Student: Which surface does this nanobody cover on its target, an MmcQ/YjbR family DNA-binding protein from Rhizobiaceae?

The target is: MLLARLQRLAEDLPGVETGTSYGTPALKVAGKLFLRIKDAQTLVLMAPMDEKERLIEMAPGIYYETDHYKGWPALLVRAAAIDDAELRHRMAEAWRFKAPAKLRKLT

The starting nanobody is: EVQLVESGGGLVQPGRSLTLSCAASGFDVSTDAMGWYRQAPGKQRELVAAIWGQWTEYADSVKGRFTISRDNAKNSIYLQMNSLRPEDTALYYCAANFRFVRDEAYWGQGTQVTVSS

Structure prediction before any mutation:
């Protein structure tokens, strides 16, 4: 189950809240979106533009963008292609990108 | 105060159906991750169905037989359980994951489902 996978991989991230964005499931920290479930195969992770561009270049089988996300600090991730260790790291980085300094100090 | 109250459990014969209900108060079911868990004697509690916005997901053991749904007007979620089997016998819990961390979820008291001939 994708929900159980995400819960396990986010267990060490303080302040993670559930919500929705555009009608789809979203994870937020301090009210800011850092992860969205687009569909059963696709996650959207927030990432700085330079990091997004590097990840797409290095691993286009895992990371990509569509024209909709071009120029936006959001990265599409193929859920079935990314392993748990890498997804845990990417989720932590997306969380750090959006988390306030007080929460970042706890990690 | 967050409160989750399950109902609709009972004793039924194999192949029959039950509908479980979970009435929520203190939060809005439409935006949060919610789910049905079950725990059989001597087994670990397992997630059987989840609903989150328009997203639904099922354990393989119940897929095609169980359906989770939400009624925003009644601030409730439901579990329709069809083609019940003896191995579905368990205490069924409603849960809400506001903070996403499993150990911080809110739980109802549970409703017993017993499937026996």
């Amino acid at each position: 189950m994708l929900l159980a996978r995400l819960q396990r991989l986010a267990e060490d991230l303080p302040g993670v809240e559930t919500g929705t964005s555009y009608g789809t499931p979203a994870l937020k920290v301090a009210g800011k979106l850092f992860l969205r479930i687009k569909d059963a195969q696709t996650l959207v992770l927030m990432a700085p533009m330079d990091e997004k561009e590097r990840l797409i270049e290095m691993a286009p089988g895992i990371y990509y963008e569509t024209d909709h996300y071009k120029g936006w600090p959001a990265l599409l991730v193929r859920a079935a292609a990314i392993d748990d260790a890498e997804l845990r790291h990417r989720m932590a980085e997306a969380w750090r990108f959006k988390a306030p300094a007080k929460l970042r100090k706890l990690t | 105060e967050v409160q989750l109250v399950e109902s609709g459990g009972g004793l039924v014969q194999p192949g029959r159906s039950l509908t479980l209900s979970c009435a929520a108060s203190g939060f809005d079911v439409s935006t949060d991750a919610m789910g049905w868990y079950r725990q059989a004697p001597g087994k670990q509690r397992e997630l059987v169905a989840a609903i989150w916005g328009q997203w639904t997901e099922y354990a393989d053991s119940v897929k095609g037989r169980f359906t989770i749904s939400r009624d925003n007007a009644k601030n409730s979620i439901y579990l329709q359980m069809n083609s019940l089997r003896p191995e579905d016998t368990a205490l069924y819990y409603c849960a809400a994951n506001f903070r996403f961390v499993r150990d911080e979820a809110y739980w109802g008291q549970g409703t017993q489902v017993t499937v026996s001939s």

Tutor: It covers the target's N-terminal helix and neighbouring strands, where Leu3, Leu6, Pro25 and Leu27 offer hydrophobic surface and Thr18 offers hydrogen bonds. All structures and binding outcomes here are computer predictions, not measurements. Numbering runs sequentially along each chain, without an antibody scheme.

Student: Does isoleucine in place of the binder's Glu57, with alanine in place of Phe100, favour or disfavour binding?

Tutor: It disfavours predicted binding, and no reliable complex emerges. Glu57, in CDR2, hydrogen-bonds to the backbone of target Leu2 and Leu3, which isoleucine's side chain cannot do. Phe100, in CDR3, lies between the target's helix and strands, and alanine removes its ring. Either loss could be responsible.

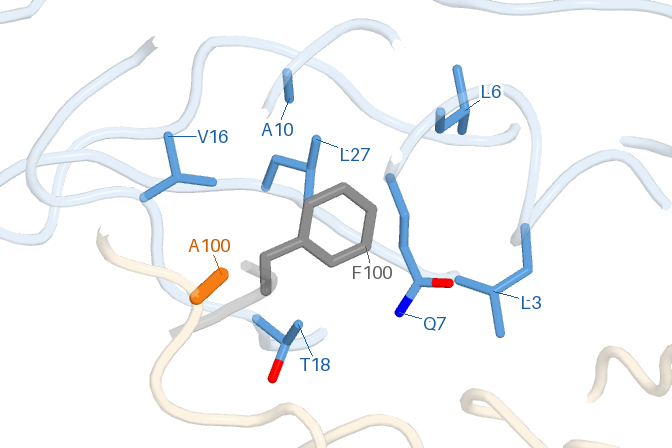
Alanine in place of Phe100 is overlaid on the earlier pose near target Leu6, Ala10 and Leu27, with the old side chain gray, the new one orange and target residues blue. Throughout, dashed lines are the polar contacts of just the one model drawn; the discussion ignores those that don't recur across predictions.

Student: What does phenylalanine in place of Trp52 do to affinity?

Tutor: It reduces predicted affinity. This CDR2 tryptophan rests against target Leu3, Thr18, Pro25, Ala26 and Leu27, and hydrogen-bonds to the backbone of Gly19. Phenylalanine is smaller and lacks the ring NH, which may explain the drop, though its placement is uncertain.

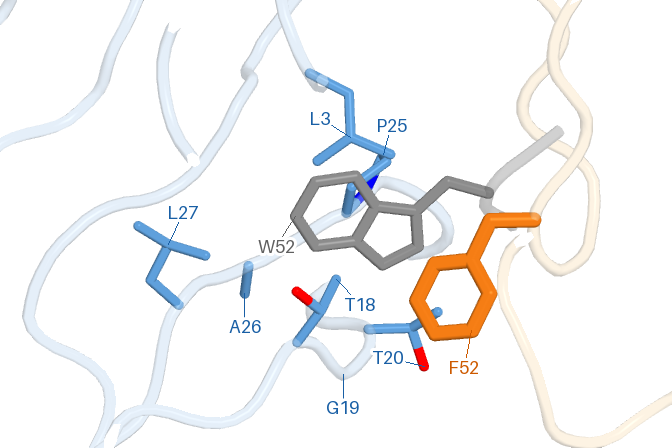
Phenylalanine in place of Trp52 is shown with target Leu3, Gly19 and Pro25.

Student: True or false: methionine in place of Trp52 changes binding very little.

Tutor: False; modelled binding deteriorates, with no dependable bound arrangement. Methionine is hydrophobic but lacks tryptophan's broad face and hydrogen-bond donor, so greasiness alone seems insufficient.

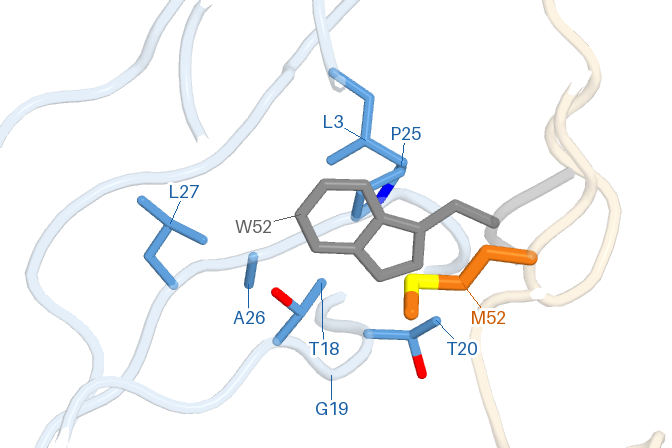
Methionine in place of Trp52 is shown with target Thr18, Gly19 and Leu27.

Student: Up, down or flat: where does binding go with tyrosine in place of Phe100?

Tutor: Down, by prediction. Phe100 sits among largely nonpolar target residues, including Leu6, Ala10, Val16 and Leu27. An added hydroxyl may be crowded or costly to bury there, but the variant's geometry is too uncertain to tell.

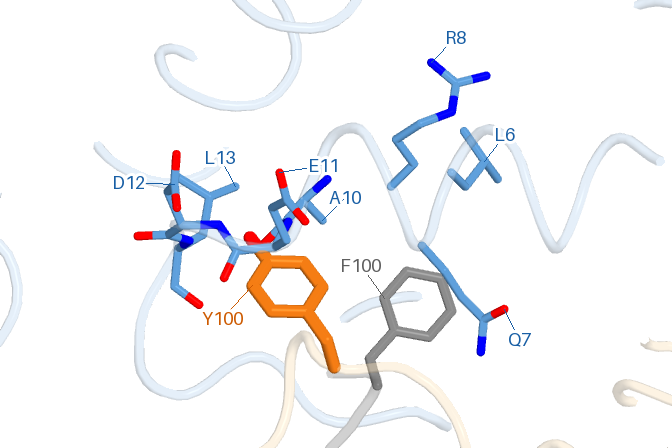
Tyrosine in place of Phe100 is overlaid on the earlier pose near target Leu6, Gln7 and Ala10.

Student: Would arginine in place of Ala33 help or hurt?

Tutor: It is expected to hurt. Ala33, in CDR1, fits against target Thr18. The variant has no convincing placement, perhaps because a long, charged side chain cannot fit where a methyl group does.

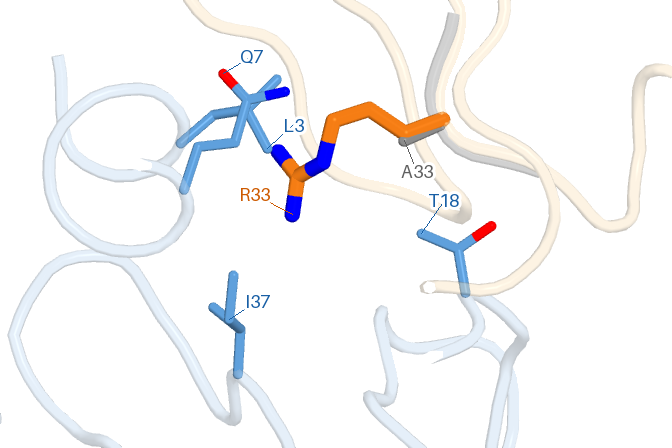
Arginine in place of Ala33 is overlaid on the earlier pose near target Leu3, Gln7 and Thr18.

Student: Comment on whether arginine in place of Phe100 favours or disfavours binding.

Tutor: It disfavours computed binding. The new contacts cannot be assigned, but the target leucines surrounding the phenyl ring would probably offer a buried charge little compensation for losing water.

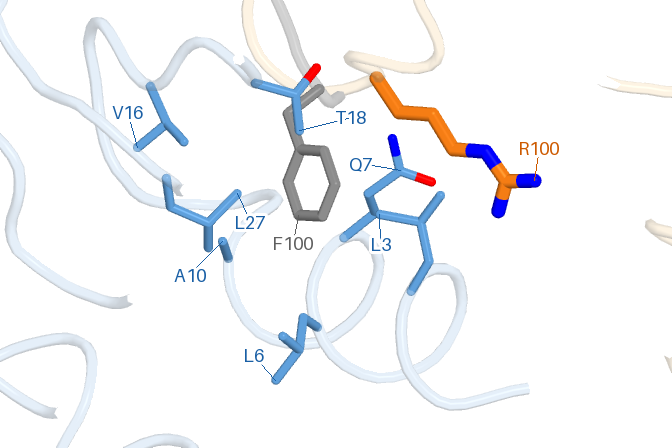
Arginine in place of Phe100 is shown with target Leu3, Leu6 and Leu27.

Student: What happens to affinity with isoleucine in place of Glu57 and leucine in place of Phe98?

Tutor: Predicted affinity falls, and the binder's position becomes uncertain. Phe98, in CDR3, pairs backbone to backbone with target Thr18, which leucine could also do. Losing Glu57's bonds to the start of the target helix is therefore a plausible cause, but neither swap is isolated. The starting sequence remains the best design so far.

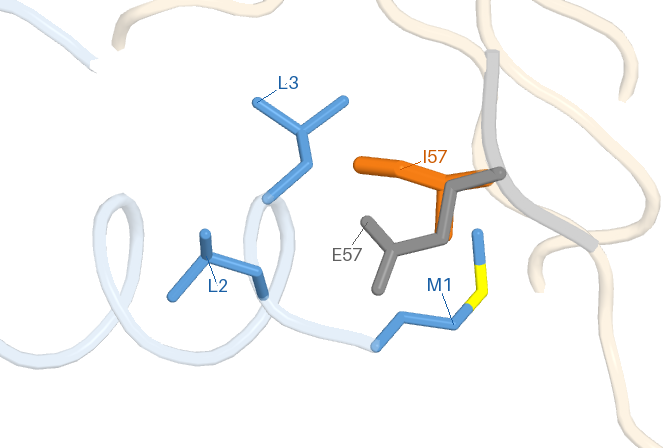
Isoleucine in place of Glu57 is overlaid on the earlier pose near target Met1, Leu2 and Leu3.

Student: True or false: lysine in place of Val101 makes little difference.

Tutor: False; predicted binding improves greatly. Valine, in CDR3, only grazes target Glu11, whereas lysine lies against it and hydrogen-bonds to the backbone of Leu13. A positive charge probably suits this end of the helix, with its acidic side chains and free carbonyls. Lys101 is carried forward.

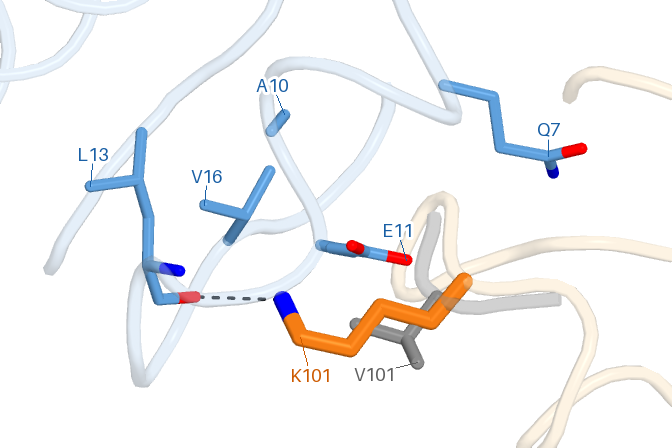
Lysine in place of Val101 is shown with target Ala10, Glu11 and Leu13.

Student: Up, down or flat for serine in place of Thr31 together with phenylalanine in place of Trp55?

Tutor: Up, in the prediction, and both are kept. In CDR1, serine brushes target Gly19 and Thr20 just as threonine does. In CDR2, Phe55 retains tryptophan's contacts with target Leu3, Pro25, Ile37 and Ala40 but leaves Asp39, while binder Asn97 regains a backbone hydrogen bond to target Thr18. The smaller ring may suit this nonpolar patch, though the credit belongs to the pair.

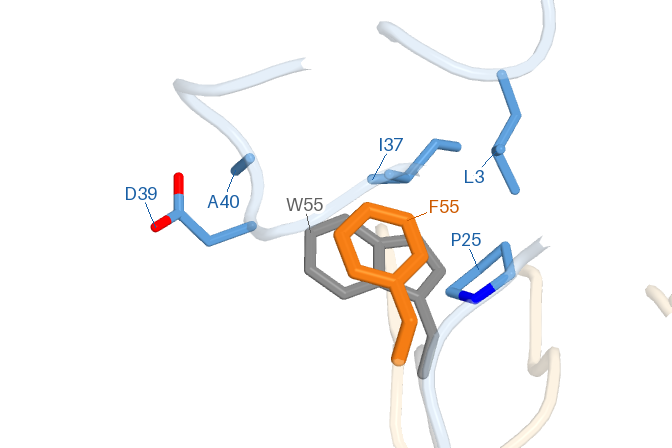
Phenylalanine in place of Trp55 is shown with target Pro25, Ile37, Asp39 and Ala40.

Student: Would tyrosine in place of Ala105 help or hurt?

Tutor: It helps the modelled interaction. Alanine at this CDR3 position has no lasting target contact, while tyrosine reaches far enough to hydrogen-bond to Gln7. Binder Lys101 also gains a bond to the backbone of target Ala10, and binder Arg102 settles against Gln7 and forms a salt bridge with Glu11, suggesting a better seated loop. Tyr105 joins the best design so far.

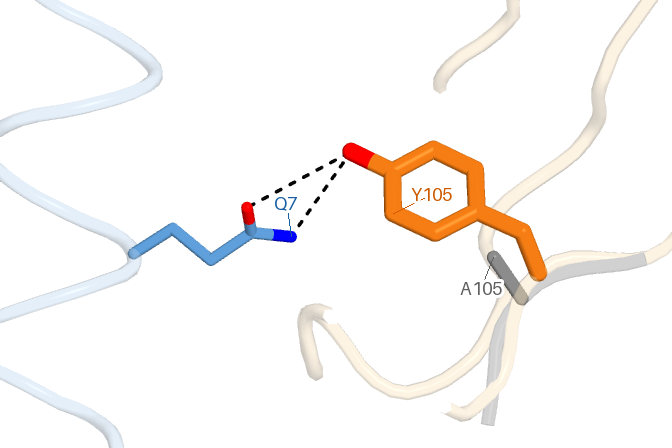
Tyrosine in place of Ala105 is shown with target Gln7.

Student: Does threonine in place of Ser31, with lysine in place of Tyr105, favour or disfavour binding?

Tutor: It strongly disfavours predicted binding. Position 31 keeps its glancing contacts, but Lys105 only skims target Gln7, without tyrosine's hydrogen bond. Binder Asn97, Phe100 and Arg102 also lose contacts with target Thr18, Ala10 and Gln7, respectively. That points toward position 105 without clearing the other swap.

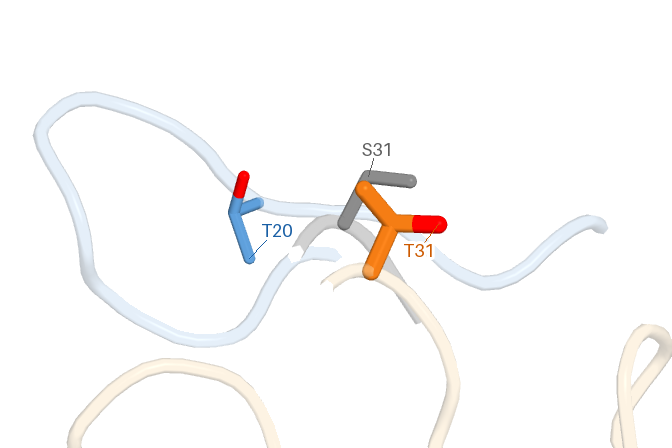
Threonine in place of Ser31 is shown with target Thr20.

Student: What does threonine in place of Phe100 do to affinity?

Tutor: It sharply reduces computed affinity, leaving no trustworthy complex. A short, partly polar side chain probably cannot span the space that the ring fills between target Leu6, Ala10, Thr18 and Leu27.

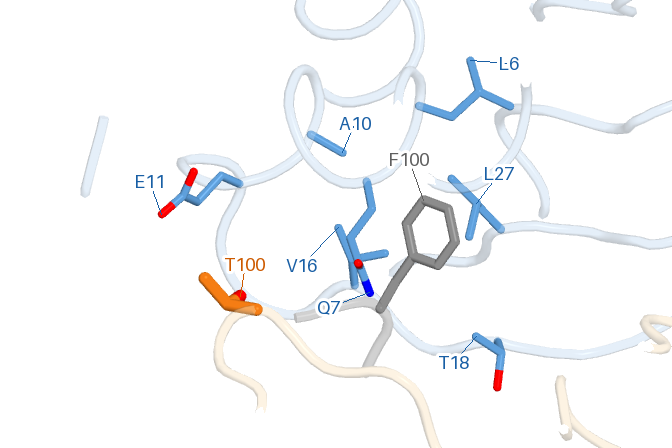
Threonine in place of Phe100 is overlaid on the earlier pose near target Leu6, Ala10 and Leu27.

Student: True or false: compared with the best design so far, asparagine in place of Asp32 changes little.

Tutor: False; predicted binding deteriorates. Asp32, in CDR1, hydrogen-bonds to target Thr18, whereas asparagine hardly meets it. Binder Lys101 also loses its bond to target Ala10. The two side chains are similar in size, so the charged carboxylate may simply be the better acceptor.

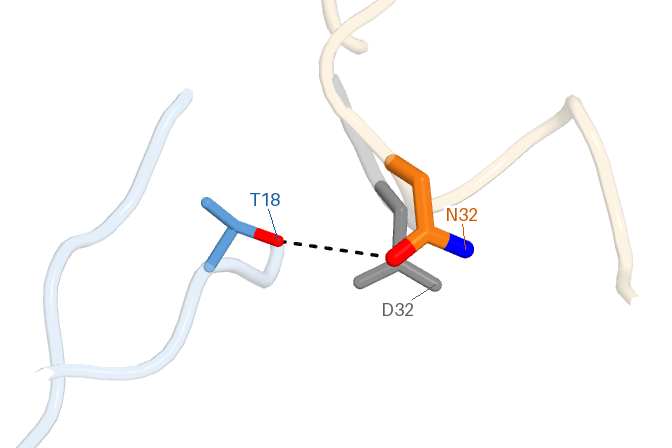
Asparagine in place of Asp32 is shown with target Thr18.

Student: Up, down or flat for serine in place of Gln54 plus leucine in place of Phe100?

Tutor: Far down, as modelled. Gln54, in CDR2, lies against target Gly23 with a backbone-to-backbone hydrogen bond, and serine keeps only a faint contact. Leu100 still meets target Gln7, Thr18 and Leu27 but misses Leu6 and Ala10. Binder Phe55 and Lys101 lose contacts too. This design cannot apportion the damage between the swaps.

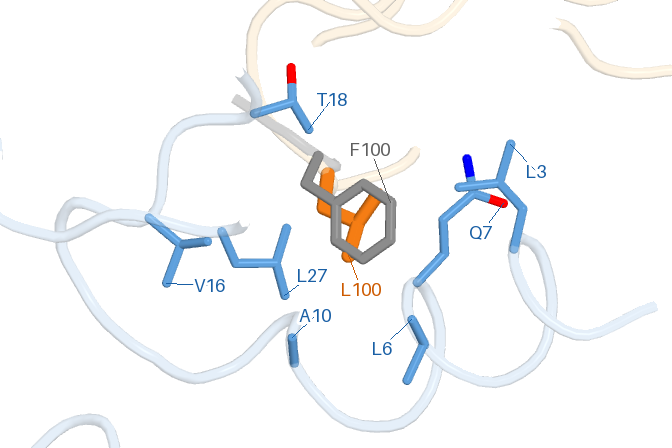
Leucine in place of Phe100 is shown with target Leu6, Gln7, Ala10 and Leu27.

Student: Would arginine in place of Asp103 help or hurt?

Tutor: It is predicted to hurt badly. Neither residue at this CDR3 position keeps contact with the target, so direct contacts do not explain it. Elsewhere, binder Phe55, Lys101 and Arg102 lose contacts with target Leu3, Ala10 and Gln7, respectively. A third consecutive positive charge might disturb the loop's shape.

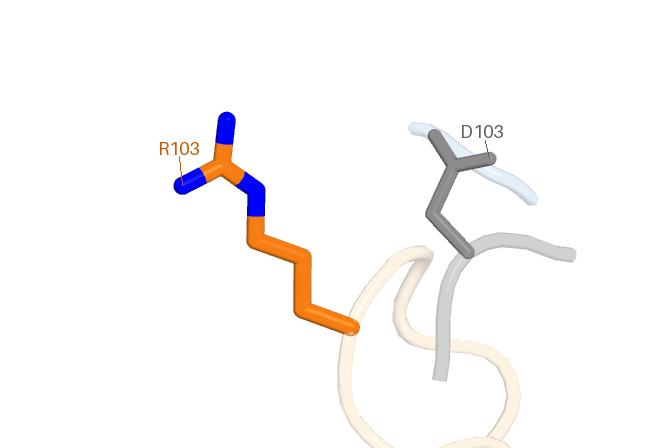
Arginine in place of Asp103 is shown with the old binder overlaid on the new pose and no target residue close enough to draw.

Student: Comment on whether proline in place of Ala33, with leucine in place of Trp52, favours or disfavours binding.

Tutor: It heavily disfavours computed binding. Proline sits more snugly against target Thr18 than alanine does, but Leu52 keeps only Leu3 and Pro25, giving up Thr18, Leu27 and the Gly19 hydrogen bond. The backbone bonds from binder Asn97 and Phe98 to Thr18 also vanish. The missing ring, proline's constrained backbone or both could be responsible.

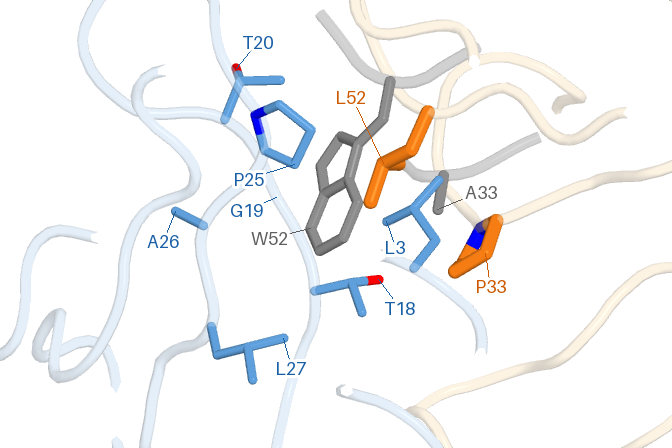
Leucine in place of Trp52 and proline in place of Ala33 are shown with target Leu3, Thr18, Gly19 and Pro25.

Student: What do phenylalanine in place of Ser31 and threonine in place of Phe98 do to affinity?

Tutor: They reduce predicted affinity. Position 31 still only skims the target, Thr98 preserves the backbone bonds to target Thr18, and binder Tyr105 even adds packing against Gln7. The contacts leave this decline unexplained.

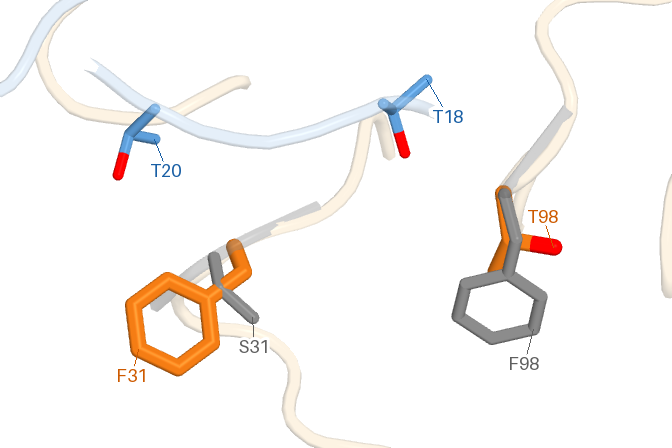
Threonine in place of Phe98 and phenylalanine in place of Ser31 are shown with target Thr18 and Thr20.

Student: True or false: isoleucine in place of Phe55 changes binding very little.

Tutor: False; modelled binding deteriorates severely, and no clear placement remains. Both phenylalanine and tryptophan cover target Leu3, Pro25, Ile37 and Ala40, so this patch seems to prefer a flat ring to a branched aliphatic chain.

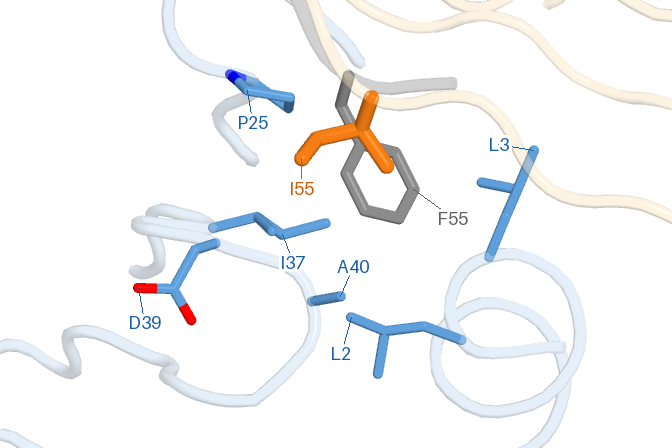
Isoleucine in place of Phe55 is shown with target Leu3, Pro25, Ile37 and Ala40.

Student: Up, down or flat for leucine in place of Phe100 on its own?

Tutor: Far down, by prediction. Leucine again misses target Leu6 and Ala10. Although binder Ala33 gains packing against target Thr18, binder Phe55, Phe98 and Lys101 lose interactions. This swap thus causes a large drop even with Gln54 intact, probably because leucine underfills the hollow.

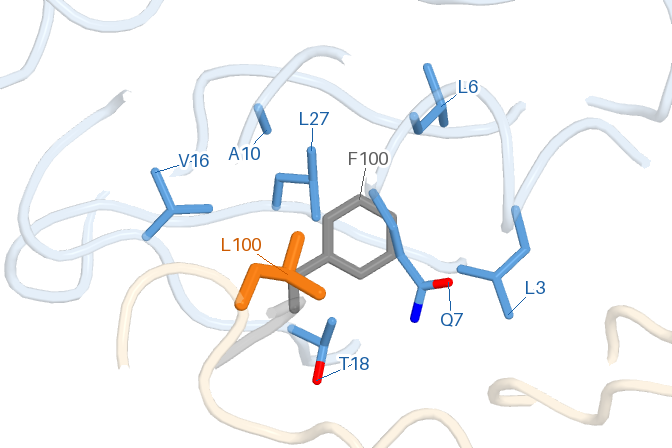
Leucine in place of Phe100 is shown with target Leu6, Ala10, Thr18 and Leu27.

Student: Which design ranks highest overall?

Tutor: The one carrying Ser31, Phe55, Lys101 and Tyr105, whose predicted binding is far better than the start's and whose interface is modelled with confidence.

Its sequence is: EVQLVESGGGLVQPGRSLTLSCAASGFDVSSDAMGWYRQAPGKQRELVAAIWGQFTEYADSVKGRFTISRDNAKNSIYLQMNSLRPEDTALYYCAANFRFKRDEYYWGQGTQVTVSS

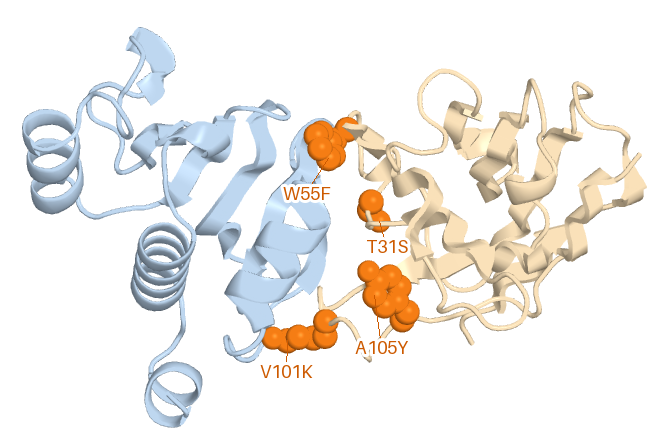
The whole final complex shows the target in pale blue and the binder in pale orange, with side chains that differ from the start as orange spheres.

Student: What does this target want from a binder?

Tutor: The predictions favour an aromatic core on the binder: Phe100 between the target's helix and strands, Trp52 with its hydrogen bond to target Gly19, and a ring at 55, best as phenylalanine accompanied by Ser31.

Around that core they favour well-matched polar partners. Target Thr18 takes hydrogen bonds with binder Asp32 and the backbones of 97 and 98. Along the target helix, binder Lys101 meets the backbone at its far end, Arg102 pairs with Glu11, and Tyr105 bonds to Gln7. Binder Glu57 and Gln54 also bond to the target's backbone, though their importance rests only on paired swaps.

They disfavour smaller, more polar or charged replacements at 100, aliphatic chains at 52 or 55, a smaller ring at 52, asparagine at 32 and arginine at 33. They also favour keeping aspartate over arginine at 103, even though that position makes no lasting contact with the target.